A lone tyrosine, set among leucines and charged side chains, is the only aromatic residue at this site on ribonuclease VapC from Chloroflexota, the target of a 63-residue minibinder. All structures and outcomes here were predicted computationally, and none was tested at the bench.

Target sequence: MAGLTETLARHRLVGLDTAVFIYLLEDVPPYAALARSVLESIASGAVGGVTSALSLMELAVKPLRAGRADLADEYEARISGISNLLVAELDRTALRRAAEIRASYRLQPADALRVGACLRHGATAFLTNDRDFRRLDEIDVILLSDYLEHDGLIDDGQR

Starting binder: MSKLEEKLASLSDLDLFVLEIAYSFAKGIPLASYSKEDAARVFFNEDGTLTEERKEAFEKLRR

Here is the predicted structure of the unmutated complex.
């Protein structure tokens, strides 16, 4: 069985759900090591990545709720600065793509925006833990949870 | 190499950011900037594992 980063490397561009960043930034077991490996593979150029600008909004909520706008700013700057990661704007083309996805698959609006922004830029895979995305035919939906059950990913010392 | 030296060699700027910001959040103090070597030794025990204080910082952040 191919490991997660080996699987992602088969794609020209991989869309990332917000959860990938949360797993890394909050060191969330058991996914933190997978998320780290993915983002390092993007930063090194082994995998091309795209995420919706909506991810930046979602990441900012916890620090802002704590009165820490300075940390919200740091999250935005650091994620936007990851080499080989595109932060896709929600322009009118992305919004139309999201509307088409929502009409066809009945995804919730935020989910349609997340994947629509990635599709707008030509992502061929979408990395998430939300099984609802598996309804999509236009993109290869890859679940992080599927790679915890396969030994190729667990070489980082987590079980 | 020692386990700590192996840990230091494996750290990226993103890893250091993650550690520094979780601590700043948990303690309510301004975000600090360290060299990789200094920051890694602050965050890790001699055996390359996270200190208990840093583990607790992530627990607070996840709440």
């Amino acid at each position: 069985m191919a490991g997660l980063t080996e699987t992602l490397a088969r794609h020209r561009l991989v869309g990332l759900d917000t959860a990938v960043f949360i797993y890394l930034l909050e060191d969330v077991p058991p996914y933190a090591a997978l998320a780290r490996s993915v983002l390092e593979s993007i930063a090194s150029g082994a995998v091309g990545g795209v995420t919706s600008a909506l991810s930046l909004m979602e990441l900012a909520v916890k620090p802002l709720r704590a009165g820490r706008a300075d940390l919200a700013d740091e999250y935005e700057a650091r994620i936007s600065g990851i080499s080989n990661l595109l932060v896709a704007e929600l322009d009118r083309t992305a919004l139309r793509r999201a509307a088409e996805i929502r009409a066809s698959y009945r995804l919730q609006p935020a989910d349609a925006l997340r994947v629509g922004a990635c599709l707008r830029h030509g992502a061929t895979a979408f990395l998430t833990n939300d099984r609802d995305f598996r309804r999509l035919d236009e993109i290869d939906v890859i679940l992080l949870s599927d790679y915890l059950e396969h030994d190729g990913l667990i070489d980082d010392g987590q079980r | 190499m020692s386990k700590l030296e192996e840990k230091l060699a494996s750290l990226s700027d993103l890893d250091l950011f993650v550690l520094e910001i979780a601590y700043s959040f948990a303690k309510g103090i301004p975000l600090a900037s360290y060299s990789k070597e200094d920051a890694a030794r602050v965050f890790f025990n001699e055996d390359g594992t996270l200190t208990e204080e840093r583990k607790e910082a992530f627990e607070k952040l996840r709440r």

In the starting model, the binder's second helix laid Leu14, Phe17, Val18, Ile21 and Phe25 along the target's Leu24, Leu25, Tyr75 and Leu71. Its fourth helix met the target around Glu26, Asp27 and Lys62. This design was the first baseline, and all substitutions below are in the binder.

The first variant was S12D+F25N. Loop residue Ser12 grazed the target's Arg36 and Glu40, while Phe25 rested against its Lys62, Ala66 and Leu71. The predicted loss was large, and no reliable pose emerged. A small polar asparagine probably could not cover that greasy patch, though an aspartate near the target's Glu40 may also have hurt.

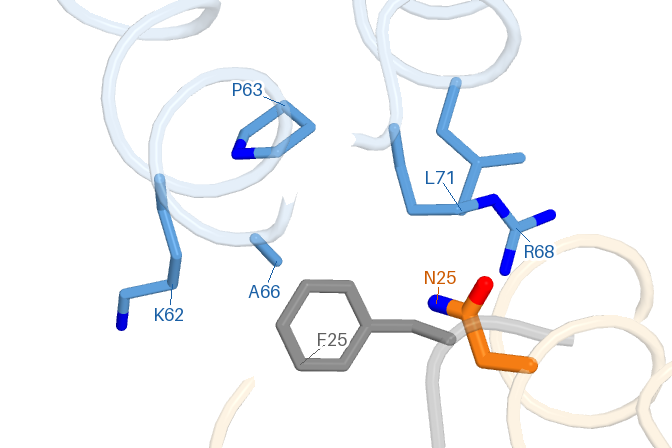
F25N laid onto the earlier pose, with the old side chain gray, the new one orange, and target residues including Lys62, Ala66 and Leu71 blue. Throughout, dashed lines are the polar contacts of just the one model drawn; the description keeps to bonds found in a majority of the models.

In D13E+S33K, Asp13 of the second helix had hydrogen-bonded through its backbone to the target's Arg78, and loop residue Ser33 had no stable contact. The variant ranked higher and became the baseline. Glu13 only brushed Arg78 and Lys33 found no steady partner, so the contacts did not explain the gain.

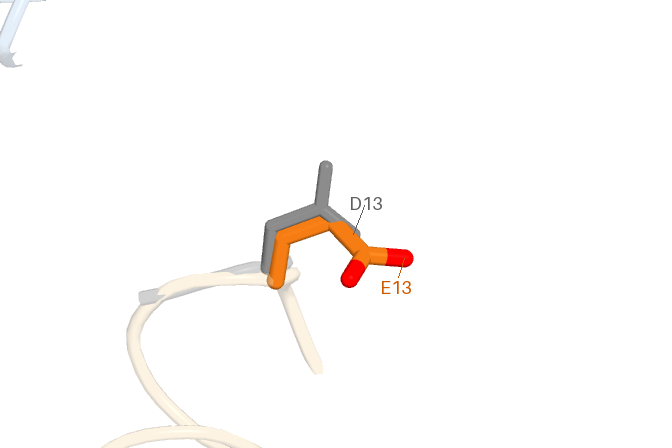
D13E, with no target residue near enough to draw.

L14D+F17V changed two hydrophobic residues of the second helix: Leu14 lay on the target's Leu24, and Phe17 against its Leu25, Glu74, Tyr75 and Arg78. The modelled interface deteriorated sharply, leaving no trustworthy pose. Burying a carboxylate is costly and valine has much less reach than phenylalanine, so either could have been responsible.

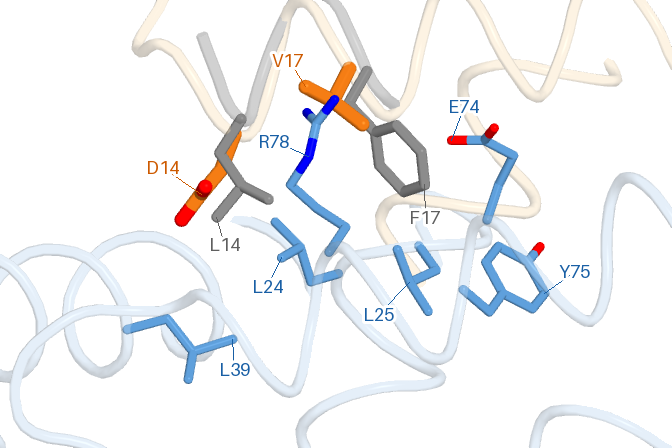
L14D+F17V laid onto the earlier pose, near the target's Leu24, Leu25, Tyr75 and Arg78.

Next came D15E+F25I. Asp15, in the second helix, formed a salt bridge with the target's Arg36 close to the like-charged Glu40, and Phe25 covered the patch around the target's Ala66. This variant was predicted to bind far more weakly and could not be placed with confidence. A longer acid might have fitted poorly between the two charges, or a branched isoleucine might have failed to replace a flat ring.

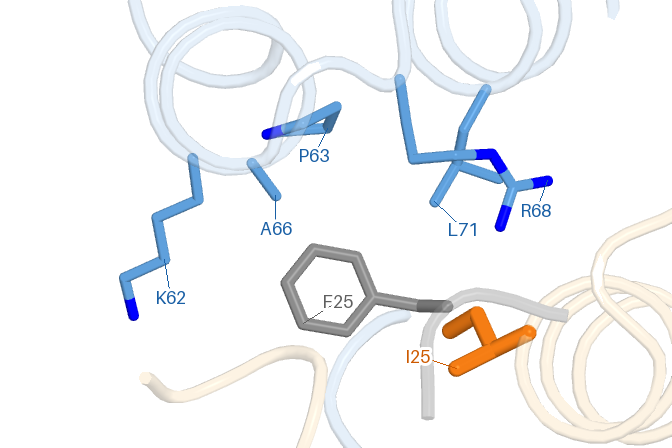
F25I beside the target's Lys62, Ala66 and Leu71.

A32K+F44Y altered two loop residues, neither in regular contact with the target. The modelled interaction got stronger, and the pair was carried forward into the baseline. The new side chains made no lasting contact either, although the binder's Leu14 regained packing against the target's Arg78. Any benefit was presumably indirect, perhaps through the shape of the loops.

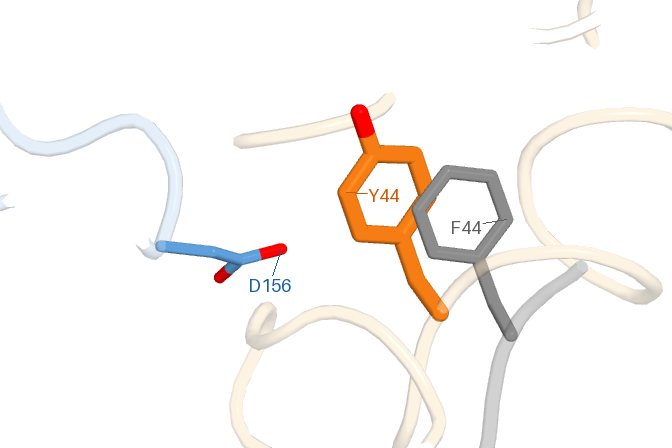
F44Y, with the target's Asp156 drawn.

In I29V+R63Q, loop residue Ile29 had a backbone hydrogen bond to the target's Arg68, and the terminal Arg63 just reached the target's Lys62. The ranking was essentially unchanged, and the baseline stayed. Both contacts survived, as might be expected of a main-chain bond and a glancing touch.

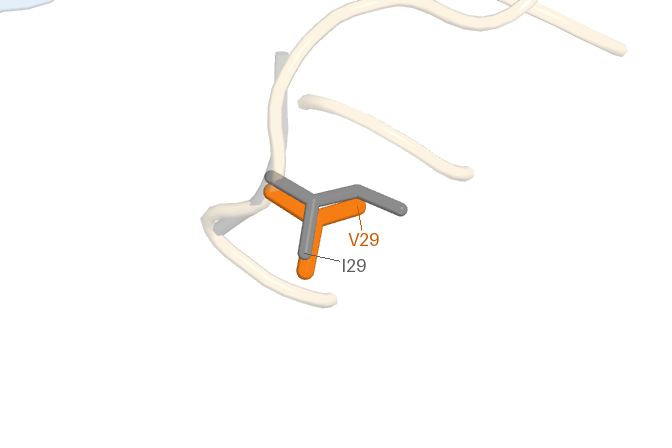
I29V, with no target residue within drawing range.

I29L+Y44E revisited Ile29, bonded to the target's Arg68, and Tyr44, which had no steady target partner. The result was a large predicted loss. Leu29 kept the bond and the binder's Arg62 gained packing on the target's Glu26, but Glu13 and Leu14 lost the target's Arg78, and Asp15 no longer packed against its Arg36. Replacing an aromatic ring with a charge at 44 may have disturbed the binder's own structure.

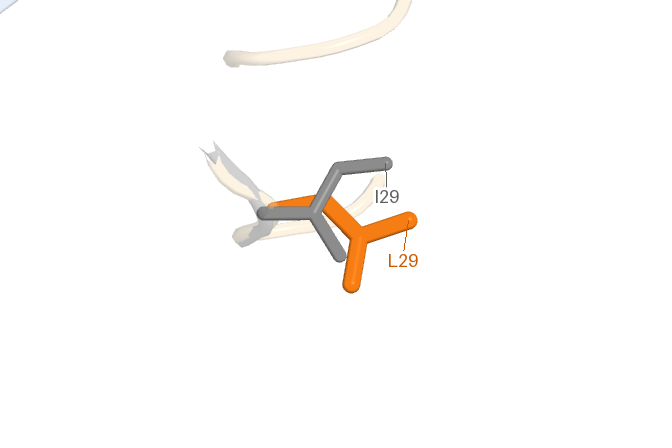
I29L, shown without target residues because none lies close enough.

F25Y+L31I changed the ring lying on the target's Lys62, Ala66 and Leu71, along with a loop leucine touching its Glu74. The variant ranked about level with the baseline and was not kept. Both new residues held the same partners, suggesting that the patch accepts either aromatic ring. Elsewhere, the binder's Glu13 and Leu14 let go of the target's Arg78, Leu14 reached its Glu40, and Ser24 slipped off its Leu71.

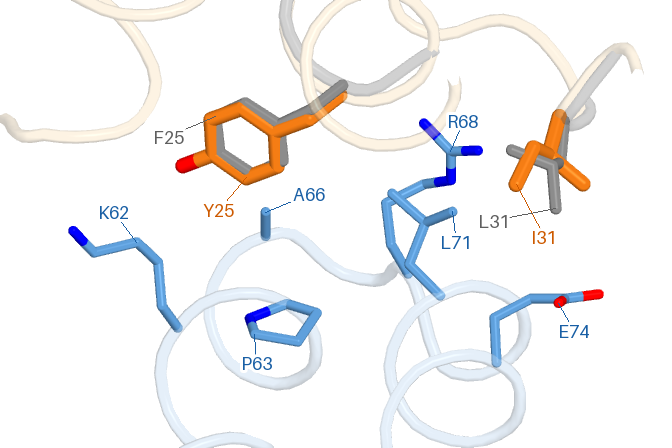
F25Y+L31I with the target's Lys62, Ala66, Leu71 and Glu74.

Before L14M+G28N, Leu14 sat against the target's Leu24 and Arg78, and loop residue Gly28 skimmed its Arg68. Predicted binding hardly moved, so the baseline stood. Met14 kept both partners and added the target's Ile82, while Asn28 hydrogen-bonded to Arg68. These additions may have been offset as the binder's Ser12 lost a hydrogen bond to the target's Glu40, and Ile21 its packing on the target's Leu71.

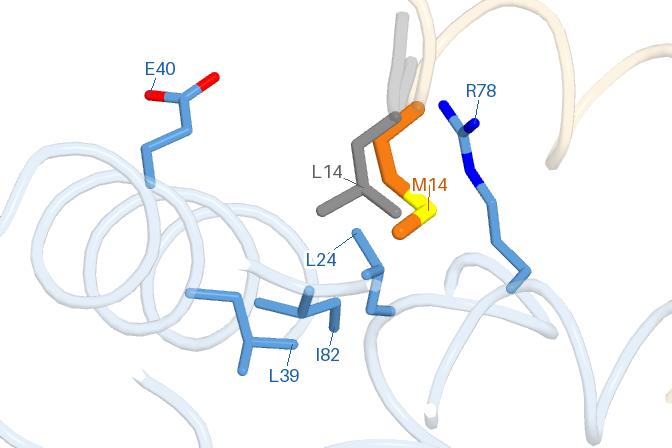
L14M among the target's Leu24, Arg78 and Ile82.

D15E+T49V paired a change at Asp15, salt-bridged to the target's Arg36, with one at loop residue Thr49, which had no consistent contact. It ranked far lower, with no dependable pose. Both variants containing D15E had now fared this way, hinting that the acid's length mattered between the target's Arg36 and Glu40. It also meant that the earlier loss could not be pinned on F25I.

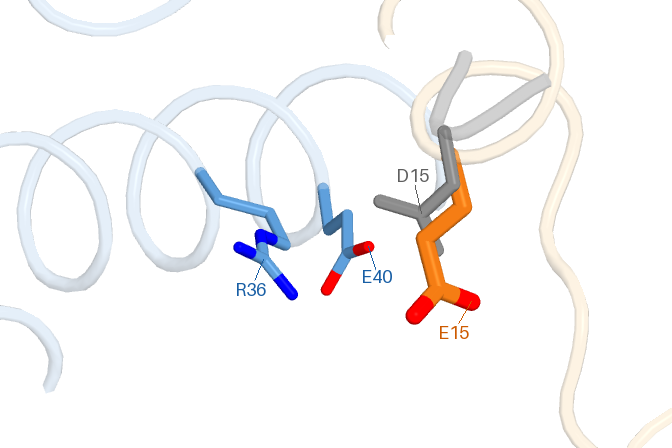
D15E with the target's Arg36 and Glu40.

S24E+I29Y involved two residues hydrogen-bonded to the target's Arg68: Ile29 through its backbone, and Ser24, in the second helix, through both backbone and side chain. Ser24 also touched the target's Leu71. The modelled interaction got much weaker, and the binder's position became uncertain. Glutamate could in principle pair with arginine, but both replacements were larger and may have crowded this corner.

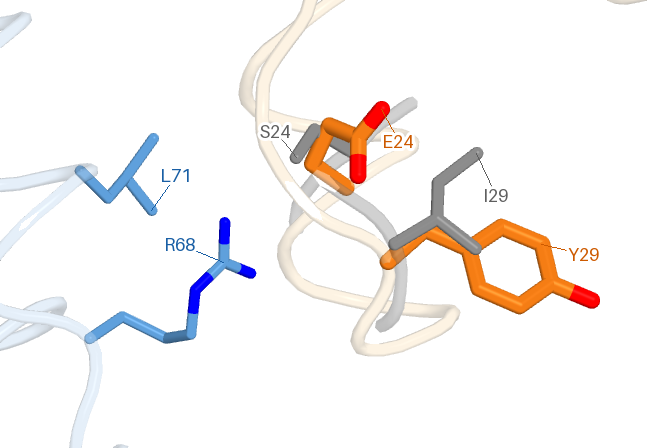
S24E+I29Y near the target's Arg68 and Leu71.

In E13T+I29L, the original residues made backbone hydrogen bonds, Glu13 to the target's Arg78 and Ile29 to its Arg68. There was no appreciable predicted gain or loss, and the baseline was retained. Thr13 also hydrogen-bonded to Arg78, and Leu29 preserved the bond to Arg68. Since leucine was tolerated here, Y44E became the likelier cause of the loss with I29L+Y44E.

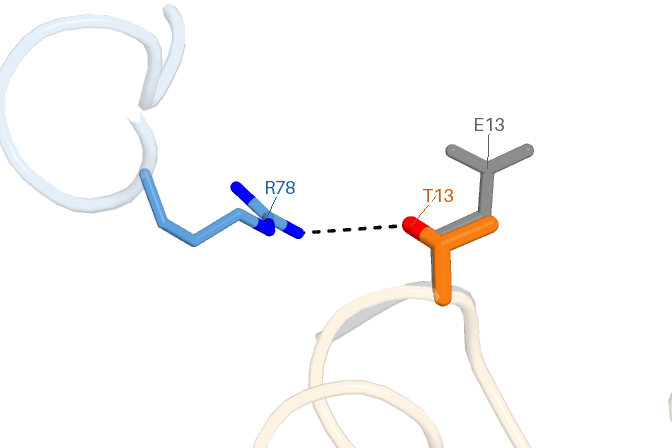
E13T beside the target's Arg78.

Y44H+R63A replaced Tyr44, still without a stable target contact, and Arg63, at the fringe of the target's Lys62. The modelled interface deteriorated. Neither position changed its contacts, but those of the second helix rearranged. Glu13 and Leu14 left the target's Arg78, and Phe17 left its Glu74. Meanwhile the binder's Glu20 formed a salt bridge with Arg78, and Leu14 and Ile21 reached the target's Leu39 and Glu74, respectively. The resemblance to the Y44E variant suggested that position 44 influences how this helix sits, although R63A could have contributed.

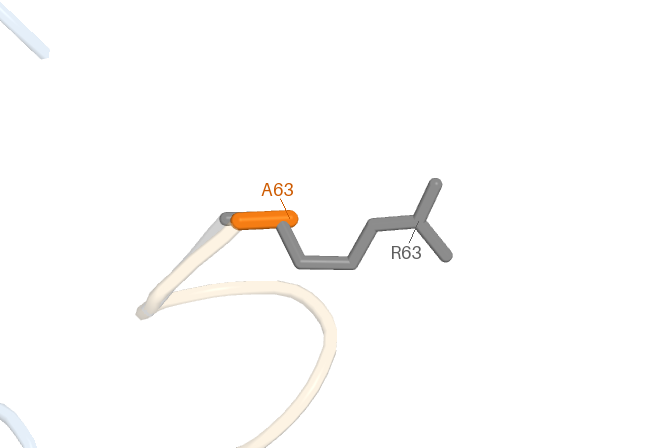
R63A, with no target residue close enough to appear.

L14Q+I21L acted on the second helix, where Leu14 contacted the target's Leu24 and Arg78, and Ile21 its Leu71 and Tyr75. Predicted binding was much weaker, and no convincing pose was found. Position 14 had accepted methionine, while variants with aspartate or glutamine fell sharply, consistent with a need for a nonpolar side chain. The changed branching at 21 remained another possible cause.

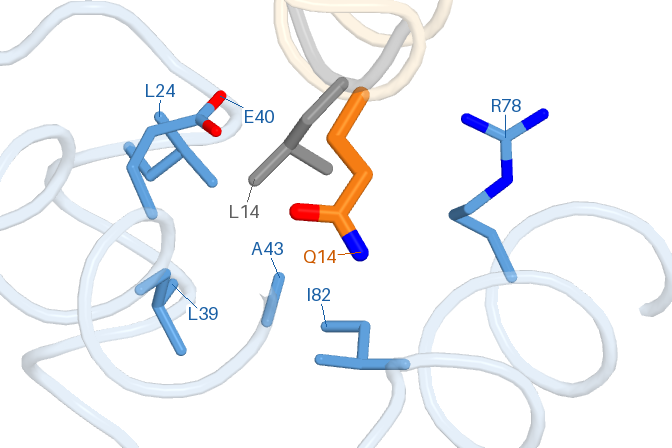
L14Q laid onto the earlier pose, near the target's Leu24, Leu39, Arg78 and Ile82.

With F17L+P30G, the outgoing residues were Phe17, nestled against the target's Leu25, Glu74, Tyr75 and Arg78, and Pro30, a loop residue grazing its Arg68. A large predicted loss followed, without a reliable placement. Leucine may have filled the ring's space poorly, and glycine may have loosened the loop.

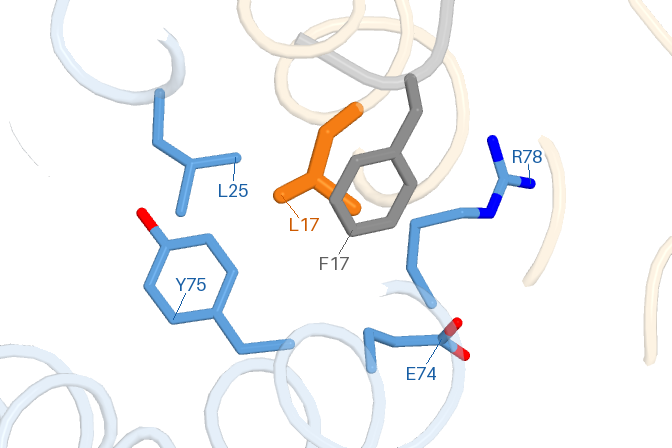
F17L laid onto the earlier pose, facing the target's Leu25, Glu74, Tyr75 and Arg78.

F17V+L31K changed that same phenylalanine and Leu31, which shared the target's Glu74 as a partner. The variant ranked far below the baseline, and its pose was unresolved. Any attraction between the lysine and Glu74 was evidently not enough. Every variant lacking Phe17 had dropped steeply, pointing to a need for the ring, though it was never replaced alone.

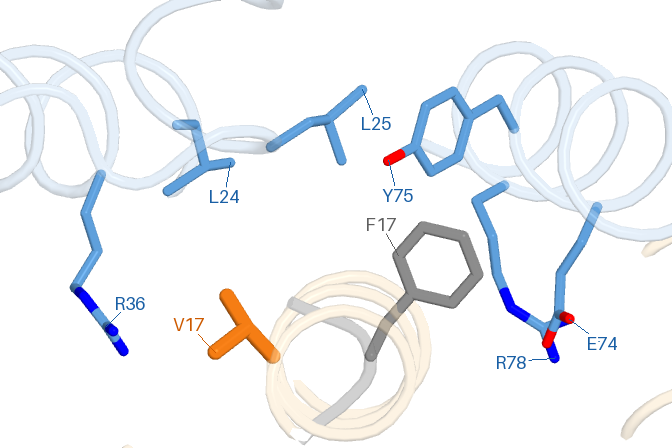
F17V with the target's Leu25, Glu74, Tyr75 and Arg78.

S12P+L50E replaced two loop residues: Ser12, hydrogen-bonded to the target's Glu40, and Leu50, lightly touching its Asp27. The variant was predicted to bind more weakly. Pro12 only brushed Glu40, the binder's Ser10 lost its backbone bond to the target's Arg36, and Glu50 brought negative charge near Asp27. Lost bonds and repulsion plausibly outweighed a new salt bridge from the binder's Arg54 to Asp27 and new packing of Leu31 on the target's Leu71.

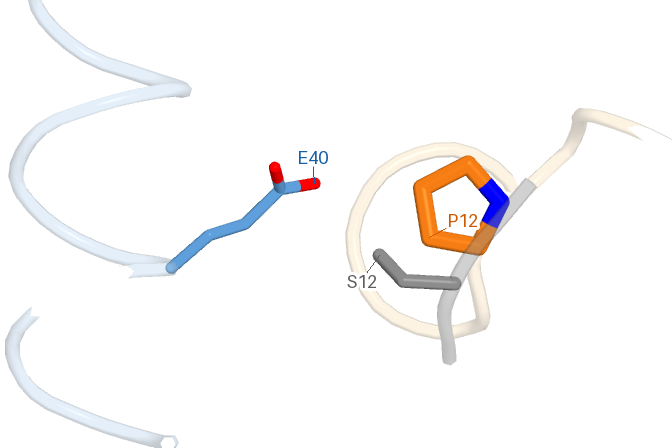
S12P next to the target's Glu40.

G28N+R62K combined Gly28, at the edge of the target's Arg68, with Arg62 of the fourth helix. That arginine hydrogen-bonded to the backbone of the target's Glu26 and Asp27, formed a salt bridge with Asp27, leaned on its Val28, and bonded through its own backbone to the target's Lys62. The modelled interface deteriorated severely. Asn28 again bonded to Arg68, but the new lysine kept only the Asp27 backbone bond and the Val28 contact. The binder's Leu14 also shifted from the target's Leu24 and Arg78 toward its Leu39 and Glu40. G28N had been tolerated before, so the likelier cause was lysine's inability to reproduce arginine's branched hydrogen bonding.

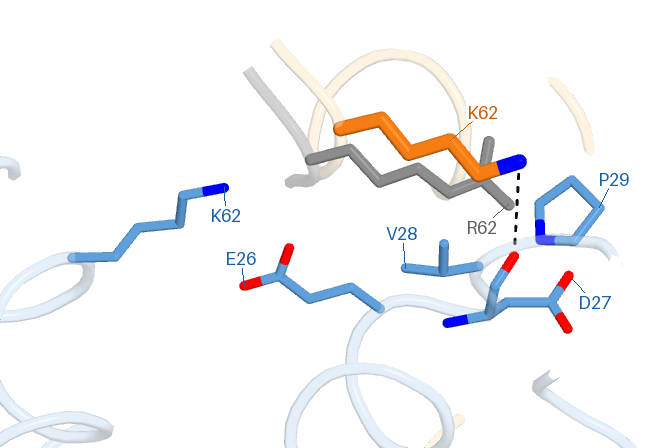
R62K against the target's Glu26, Asp27, Val28 and Lys62.

In L31P+F58Y, Leu31 had touched the target's Glu74, and Phe58 of the fourth helix had covered its Glu26 and Asp27. The modelled interaction weakened greatly. Pro31 kept Glu74 and added the target's Leu71, whereas Tyr58 retained only Asp27. The second helix's contacts rearranged much as with Y44H+R63A. Proline may have reshaped the loop, or the added hydroxyl may have suited the acidic surface poorly.

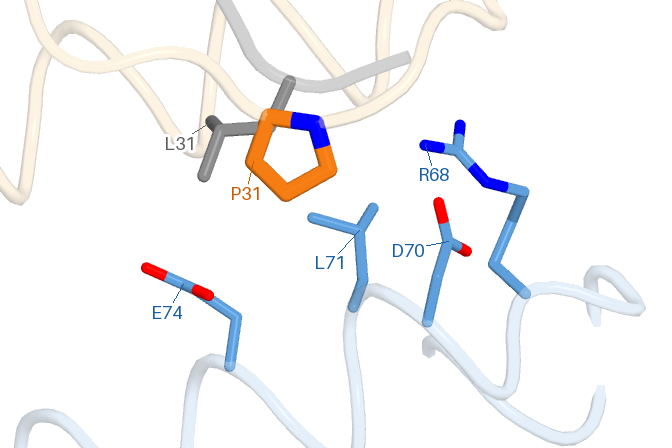
L31P near the target's Arg68, Leu71 and Glu74.

The best design overall was therefore the baseline carrying D13E+A32K+S33K+F44Y. It ranked far higher than the start and had a confidently predicted interface. Its contacts offered no clear reason for so large a gain, and Lys33 even sat near the like-charged Arg78 of the target.

Final binder: MSKLEEKLASLSELDLFVLEIAYSFAKGIPLKKYSKEDAARVFYNEDGTLTEERKEAFEKLRR

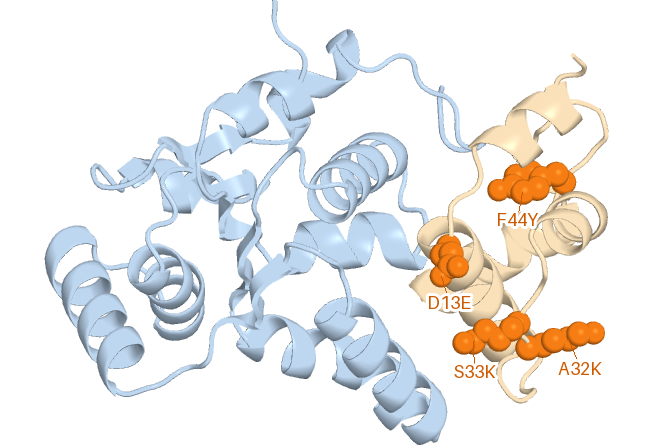
The final complex, with the target pale blue, the binder pale orange, and side chains that differ from the start as orange spheres.

For this target, the predictions favor a binder helix with a nonpolar face: leucine or methionine at 14 against the target's Leu24, phenylalanine at 17 beside its Tyr75, and phenylalanine or tyrosine at 25 over its Ala66 and Leu71, with Val18 and Ile21 between them. Around that face, they favor a short acid at 15 for the target's Arg36, serine at 12 for its Glu40 and at 24 for its Arg68, and Phe58 and Arg62 for its Glu26 and Asp27. Binder position 29 accepted valine or leucine, and 44 appeared to prefer tyrosine despite making no steady contact. Because substitutions always came in pairs, these preferences are inferences. They argue against polar residues on the hydrophobic face, a smaller side chain at 17, extra bulk at 24 and 29 together, new prolines at 12 or 31, added acid near the target's Asp27, and assuming that D15E or R62K is harmless because it conserves charge.